User: One face of a DUF4326 domain-containing protein from Actinomycetes mixes hydrophobic side chains with glutamates and arginines. How can a nanobody cover the greasy parts while satisfying the charges beside them?

Target: MATPRRVRLRRTKGWRKPDDAIVVTRPGPWGNSFDVRELGREPAIEAHRRWLLEERPDLVERARTELAGRDLCCWCPEDVPCHADTLLALANP

Starting nanobody: QVQLVETGGGLVQPGGSLRLSCTASGFGFSNYLVTWYRQAPGKQRELVAVIYSRDNSTNYTDSVRGRFTISRDNTKNMVYLQMNSLKPEDTAVYYCNVLSLSSWGQGTQVTVSS

Advisor: The starting model sets binder leucines against target Phe34, Leu39 and Trp51, and polar groups against target Arg50, Glu54 and Glu55. Numbering is sequential along each chain, without an antibody scheme. Every structure and binding verdict here comes from computation rather than experiment.

User: Taking that as the parent sequence, which way does affinity move with Y32K and L33E?

Advisor: Sharply downward, by prediction. Binder Tyr32 in CDR1 grazes target Glu55, while Leu33 rests on target Phe34 and makes a backbone hydrogen bond to Glu55. The mutant has no reliable pose. A carboxylate beside Phe34 may be costly, but neither swap is isolated.

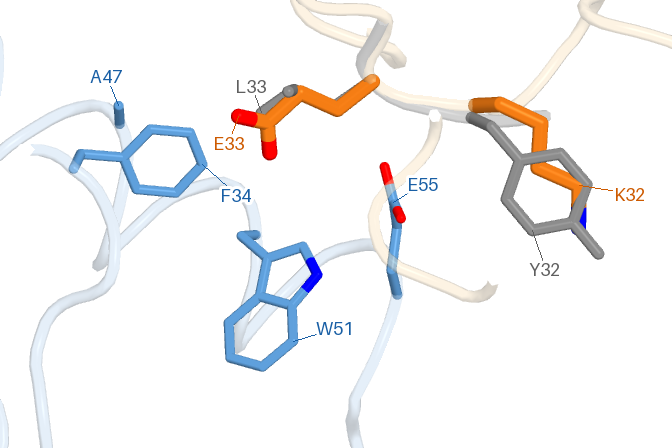
L33E and Y32K overlaid on the parent pose near target Phe34, Ala47, Trp51 and Glu55, with old side chains gray, new ones orange and target residues blue. Here and below, any dashes link polar atoms that lie close in one sampled model; a bond that most other predictions lack is treated as absent in the text.

User: Would you keep or drop S57R with N59D?

Advisor: Drop it; predicted binding suffers badly. In CDR2, Ser57 hydrogen-bonds to target Arg50 and Asn59 lies against target Pro43. The mutant cannot be placed confidently, perhaps partly because its new arginine repels Arg50.

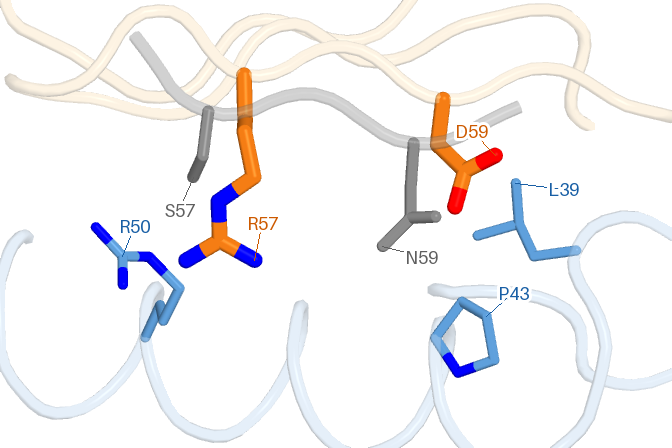
N59D and S57R with target Leu39, Pro43 and Arg50.

User: Does R54S with S100T bind more poorly, as my colleague thinks, or more strongly?

Advisor: More strongly in the model, so it becomes the parent sequence. Binder Arg54 only leans on target Glu54, whereas Ser54 hydrogen-bonds to both Glu54 and Arg50. In CDR3, Thr100 retains serine's hydrogen bonds to target Trp51 and Glu55 while adding a methyl group. Either swap could contribute.

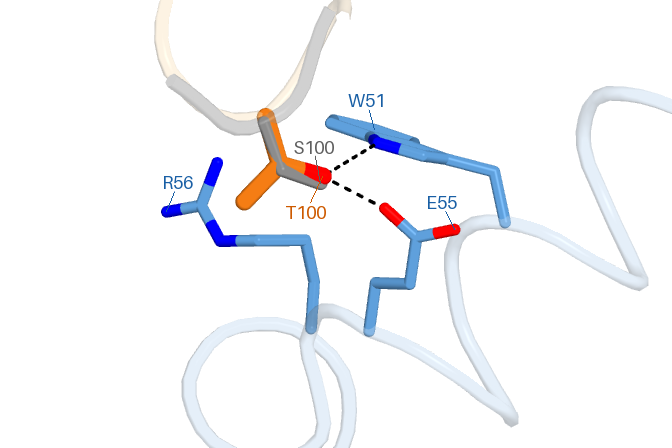
S100T with target Trp51, Glu55 and Arg56.

User: Does the N31T, S54R, N56G mutant bind less or more avidly?

Advisor: Far less avidly, as computed, and its pose is uncertain. Binder Asn31 only brushes target Glu55, and binder Asn56 has no lasting contact. Losing Ser54's hydrogen bonds is a plausible cause, though the other swaps might reshape the loops.

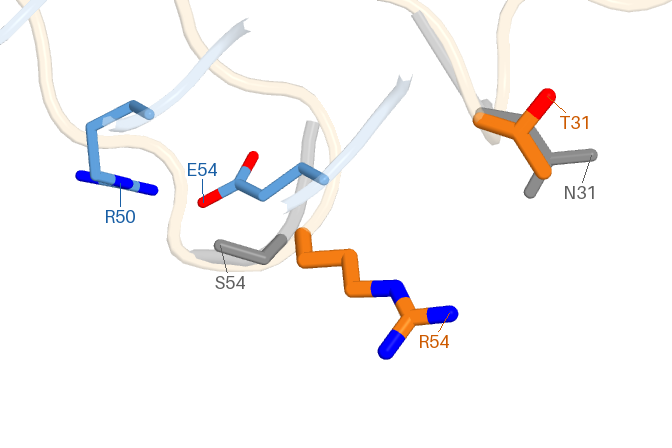
S54R and N31T overlaid on the parent pose near target Arg50 and Glu54.

User: Were the binder to carry L33I, Y52W and L99R, how would it fare?

Advisor: Likely far worse than the parent sequence, with no dependable pose. Binder Leu33 and Leu99 share target Phe34, and Leu99 also meets target Ser33 and Trp51. Binder Tyr52 lies against target Ala47 and Arg50. Charge on the aromatic patch, or altered shapes nearby, could spoil that fit.

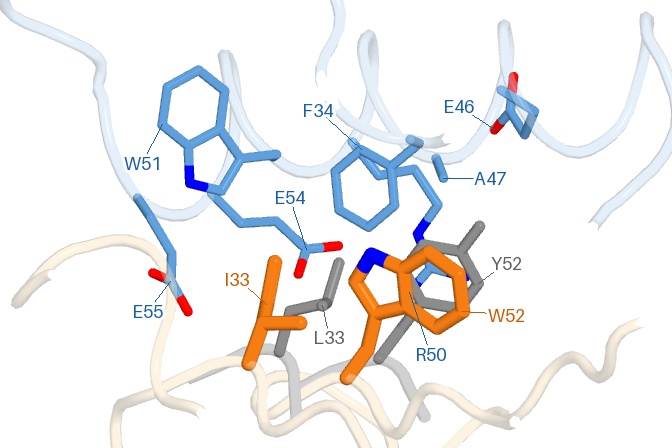
Y52W and L33I with target Phe34, Ala47, Arg50 and Trp51.

User: Where does affinity go with D55Q?

Advisor: Steeply downward in the prediction, leaving no convincing pose. Binder Asp55 in CDR2 forms a salt bridge with target Arg50. Glutamine is polar but longer and neutral, so this lone swap suggests that the charge pairing matters.

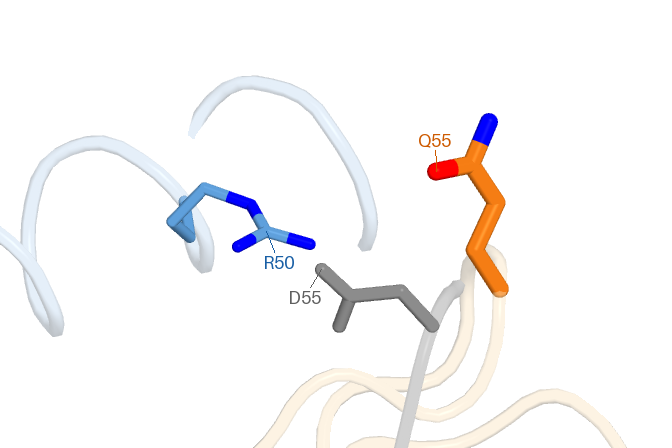
D55Q with target Arg50.

User: Is T100K one to keep or drop?

Advisor: Drop it; modelled binding falls heavily, and no trustworthy pose emerges. Binder Thr100 hydrogen-bonds to target Trp51 and Glu55. Lysine could in principle pair with the glutamate, but is probably too long to replace that compact arrangement.

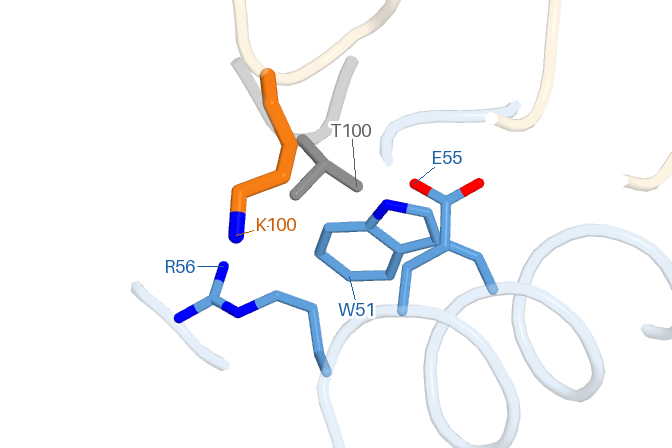
T100K with target Trp51, Glu55 and Arg56.

User: My colleague expects poorer binding from F29L, Y52F and S57G. What is your view?

Advisor: It is predicted to bind more strongly, and becomes the parent sequence. Binder Phe52 still lies against target Ala47 and Arg50, without tyrosine's hydrogen bond to the Ala47 backbone. Binder Gly57 gives up serine's bond to Arg50, and CDR1 position 29 has no steady contact either way. The contacts don't explain the gain, though those two hydrogen bonds appear dispensable.

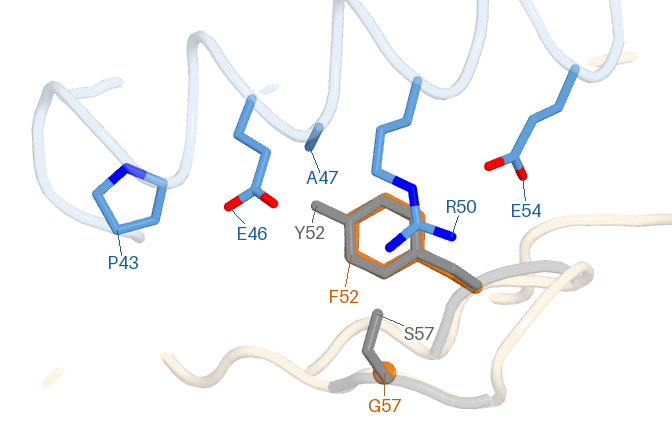
Y52F and S57G with target Pro43, Ala47 and Arg50.

User: Is binding less or more avid with F52R, N59L and L99V?

Advisor: Much less avid, the model says, with no secure pose. Binder Phe52 gives way to a positive charge beside target Arg50, binder Asn59 loses its polar amide near target Pro43, and valine shortens CDR3's reach toward target Phe34 and Trp51. Any of these might hurt.

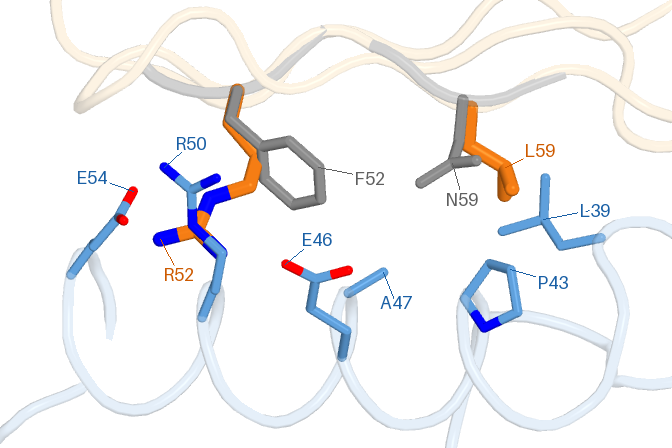
N59L and F52R overlaid on the parent pose near target Leu39, Pro43, Ala47 and Arg50.

User: How would the binder fare with S53Y?

Advisor: Likely worse than the parent sequence. Ser53 in CDR2 hydrogen-bonds to target Glu54, whereas tyrosine rests against Glu54 and Glu55. An aromatic ring is presumably a poorer partner for carboxylates than a well-placed small hydroxyl.

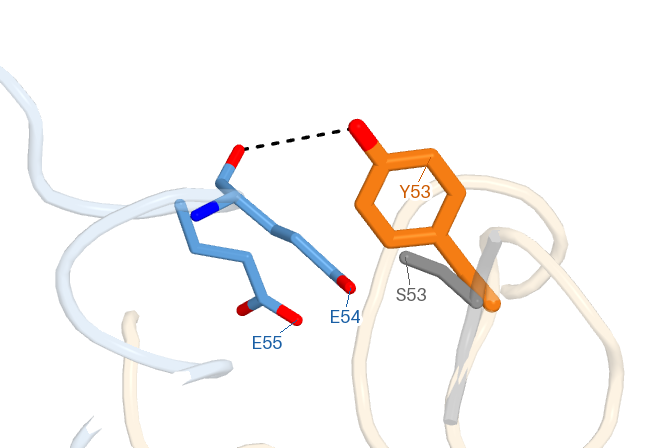
S53Y with target Glu54 and Glu55.

User: Which way do L33Q, F52H and T100R move affinity?

Advisor: Far downward, as modelled, and the pose is unresolved. Binder Leu33 and Phe52 give way to more polar groups where they meet target Phe34 and Ala47. Arginine at binder position 100 may also share lysine's difficulty beside target Trp51 and Glu55.

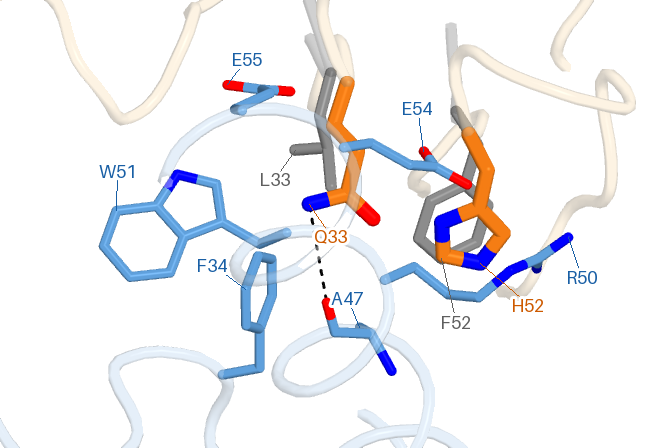
L33Q and F52H with target Phe34, Ala47, Arg50 and Glu55.

User: Would you keep or drop V50L?

Advisor: Keep it as the new parent sequence; predicted binding improves. Val50 in CDR2 touches target Leu39, while the longer leucine reaches target Phe34, joining binder Leu33 and Leu99. Fuller coverage of that ring seems to outweigh the accompanying loss of binder Asn59's packing against target Pro43.

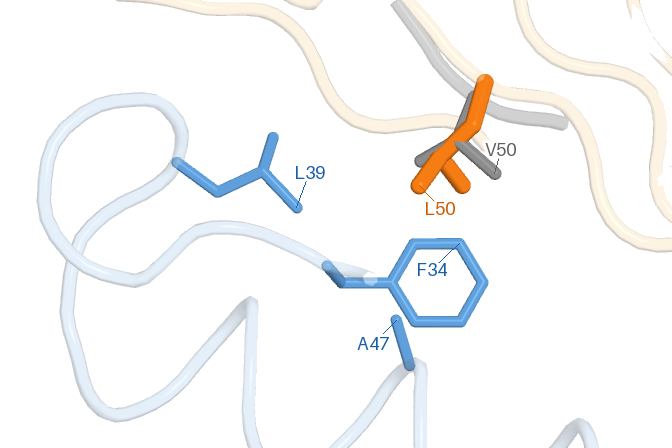
V50L with target Phe34, Leu39 and Ala47.

User: Does L50V with F52Y and S54R bind more poorly, as my colleague thinks, or more strongly?

Advisor: More poorly, by prediction. These reversions move binder position 50 from target Phe34 back to Leu39, restore tyrosine's bond to target Ala47, and trade binder Ser54's hydrogen bonds for simple contact with target Glu54. Valine already compares unfavorably alone; the others' shares are unclear.

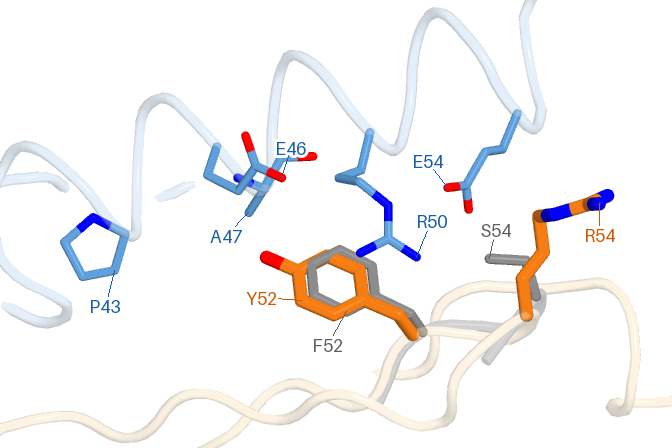
F52Y and S54R with target Ala47, Arg50 and Glu54.

User: Do L33Y, F52W and D55M make binding less or more avid?

Advisor: Far less avid in the computation, without a credible pose. Binder Asp55's salt bridge to target Arg50 becomes impossible, and the bulkier rings might crowd target Phe34 and Ala47.

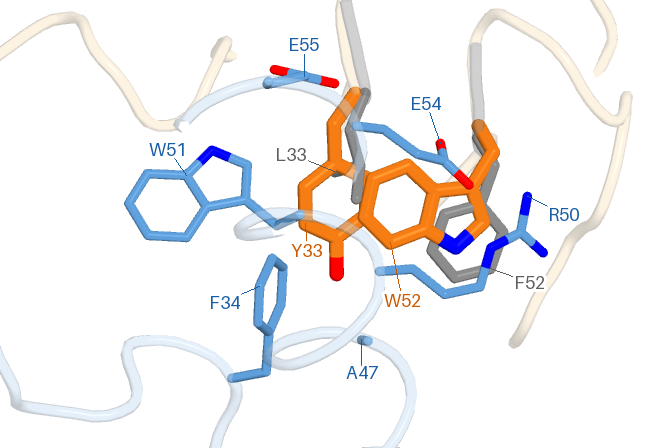
F52W and L33Y overlaid on the parent pose near target Phe34, Ala47, Arg50 and Trp51.

User: Were it to carry D55L, how would it do?

Advisor: Likely far worse, with no reliable placement. Leucine resembles aspartate in shape but cannot pair with target Arg50. Together with D55Q, this points to a need for negative charge at binder position 55.

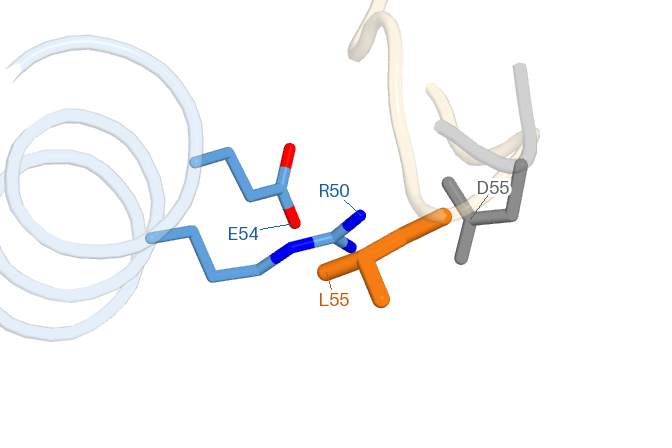
D55L overlaid on the parent pose near target Arg50 and Glu54.

User: Where do F52W, L99M and T100H take affinity?

Advisor: A long way down, by prediction, and the pose is uncertain. The swaps enlarge the binder's ring beside target Ala47 and Arg50, put a more flexible chain by target Phe34, and remove the hydroxyl facing target Trp51 and Glu55. Their effects cannot be separated.

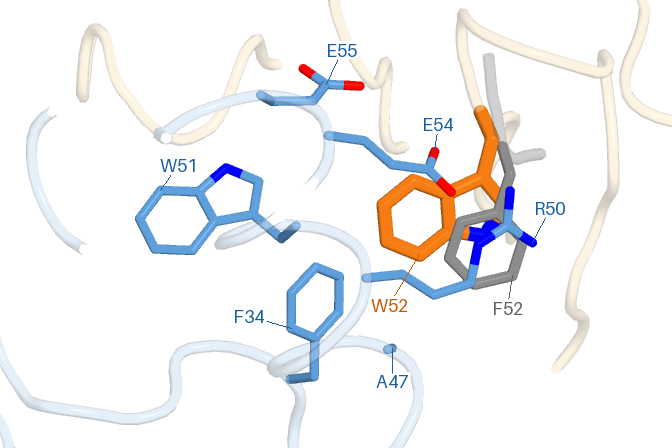
F52W with target Phe34, Ala47, Arg50 and Trp51.

User: Keep or drop F52Y, S54R and T100N?

Advisor: Drop it; computed binding suffers greatly. Binder Tyr52 regains its bond to target Ala47, but binder Arg54 merely rests on target Glu54. Binder Asn100 loses threonine's hydrogen bonds and only skims target Trp51 and Arg56. The first two swaps cost less alongside L50V, which suggests that Asn100 adds to the harm.

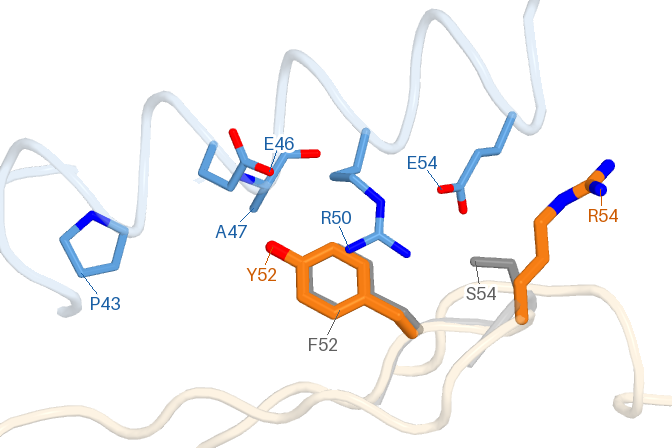
F52Y and S54R with target Ala47, Arg50 and Glu54.

User: My colleague expects poorer binding from Y32L, N59D and L99I. Do you?

Advisor: Yes, predicted binding is far weaker. Binder Tyr32 by now rests against target Glu55, which leucine hardly reaches. Binder Asp59 presses on target Leu39, where asparagine only grazes, possibly putting charge in a greasy spot. Binder Ile99 retains leucine's partners, though it may fit them differently.

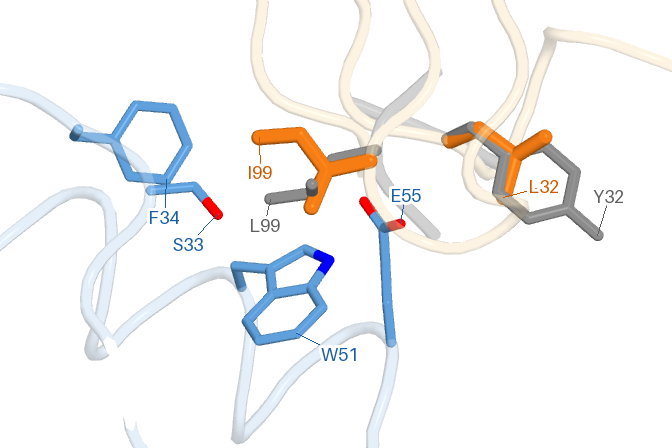
L99I and Y32L with target Ser33, Phe34, Trp51 and Glu55.

User: Which design comes out best, and what does this target want?

Advisor: The best carries F29L, V50L, Y52F, R54S, S57G and S100T. It has a confidently modelled interface and is predicted to bind far better than the start.

Its sequence: QVQLVETGGGLVQPGGSLRLSCTASGFGLSNYLVTWYRQAPGKQRELVALIFSSDNGTNYTDSVRGRFTISRDNTKNMVYLQMNSLKPEDTAVYYCNVLTLSSWGQGTQVTVSS

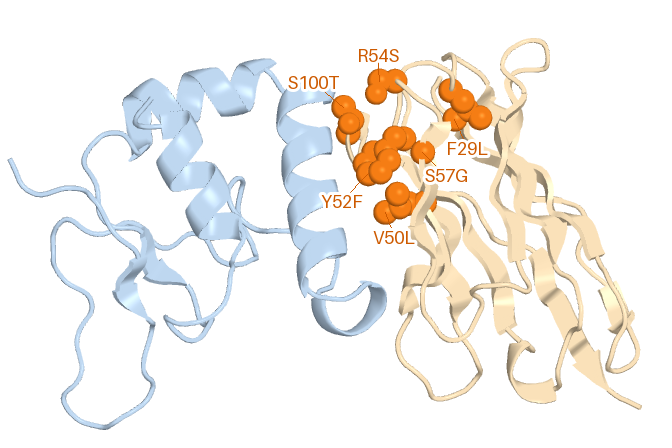
The final complex, with the target pale blue, the binder pale orange and side chains that differ from the start as orange spheres.

The predictions favor a hydrophobic center edged with short polar side chains. Binder leucines at 33, 50 and 99 surround target Phe34, with Leu99 also covering target Trp51, while binder Phe52 lies against target Ala47 and Arg50. At the edge, binder Asp55 pairs with target Arg50, binder Ser54 hydrogen-bonds to target Arg50 and Glu54, and binder Thr100 does so to target Trp51 and Glu55. Binder Tyr32 also meets Glu55. Framework Leu47 and Thr61 contact target Glu38, though neither is varied.

The clearest things to avoid in the binder are a neutral residue at 55, lysine at 100 and tyrosine at 53. Charged or polar groups in the hydrophobic center and tryptophan at 52 also look unfavorable, although that evidence comes only from combined swaps.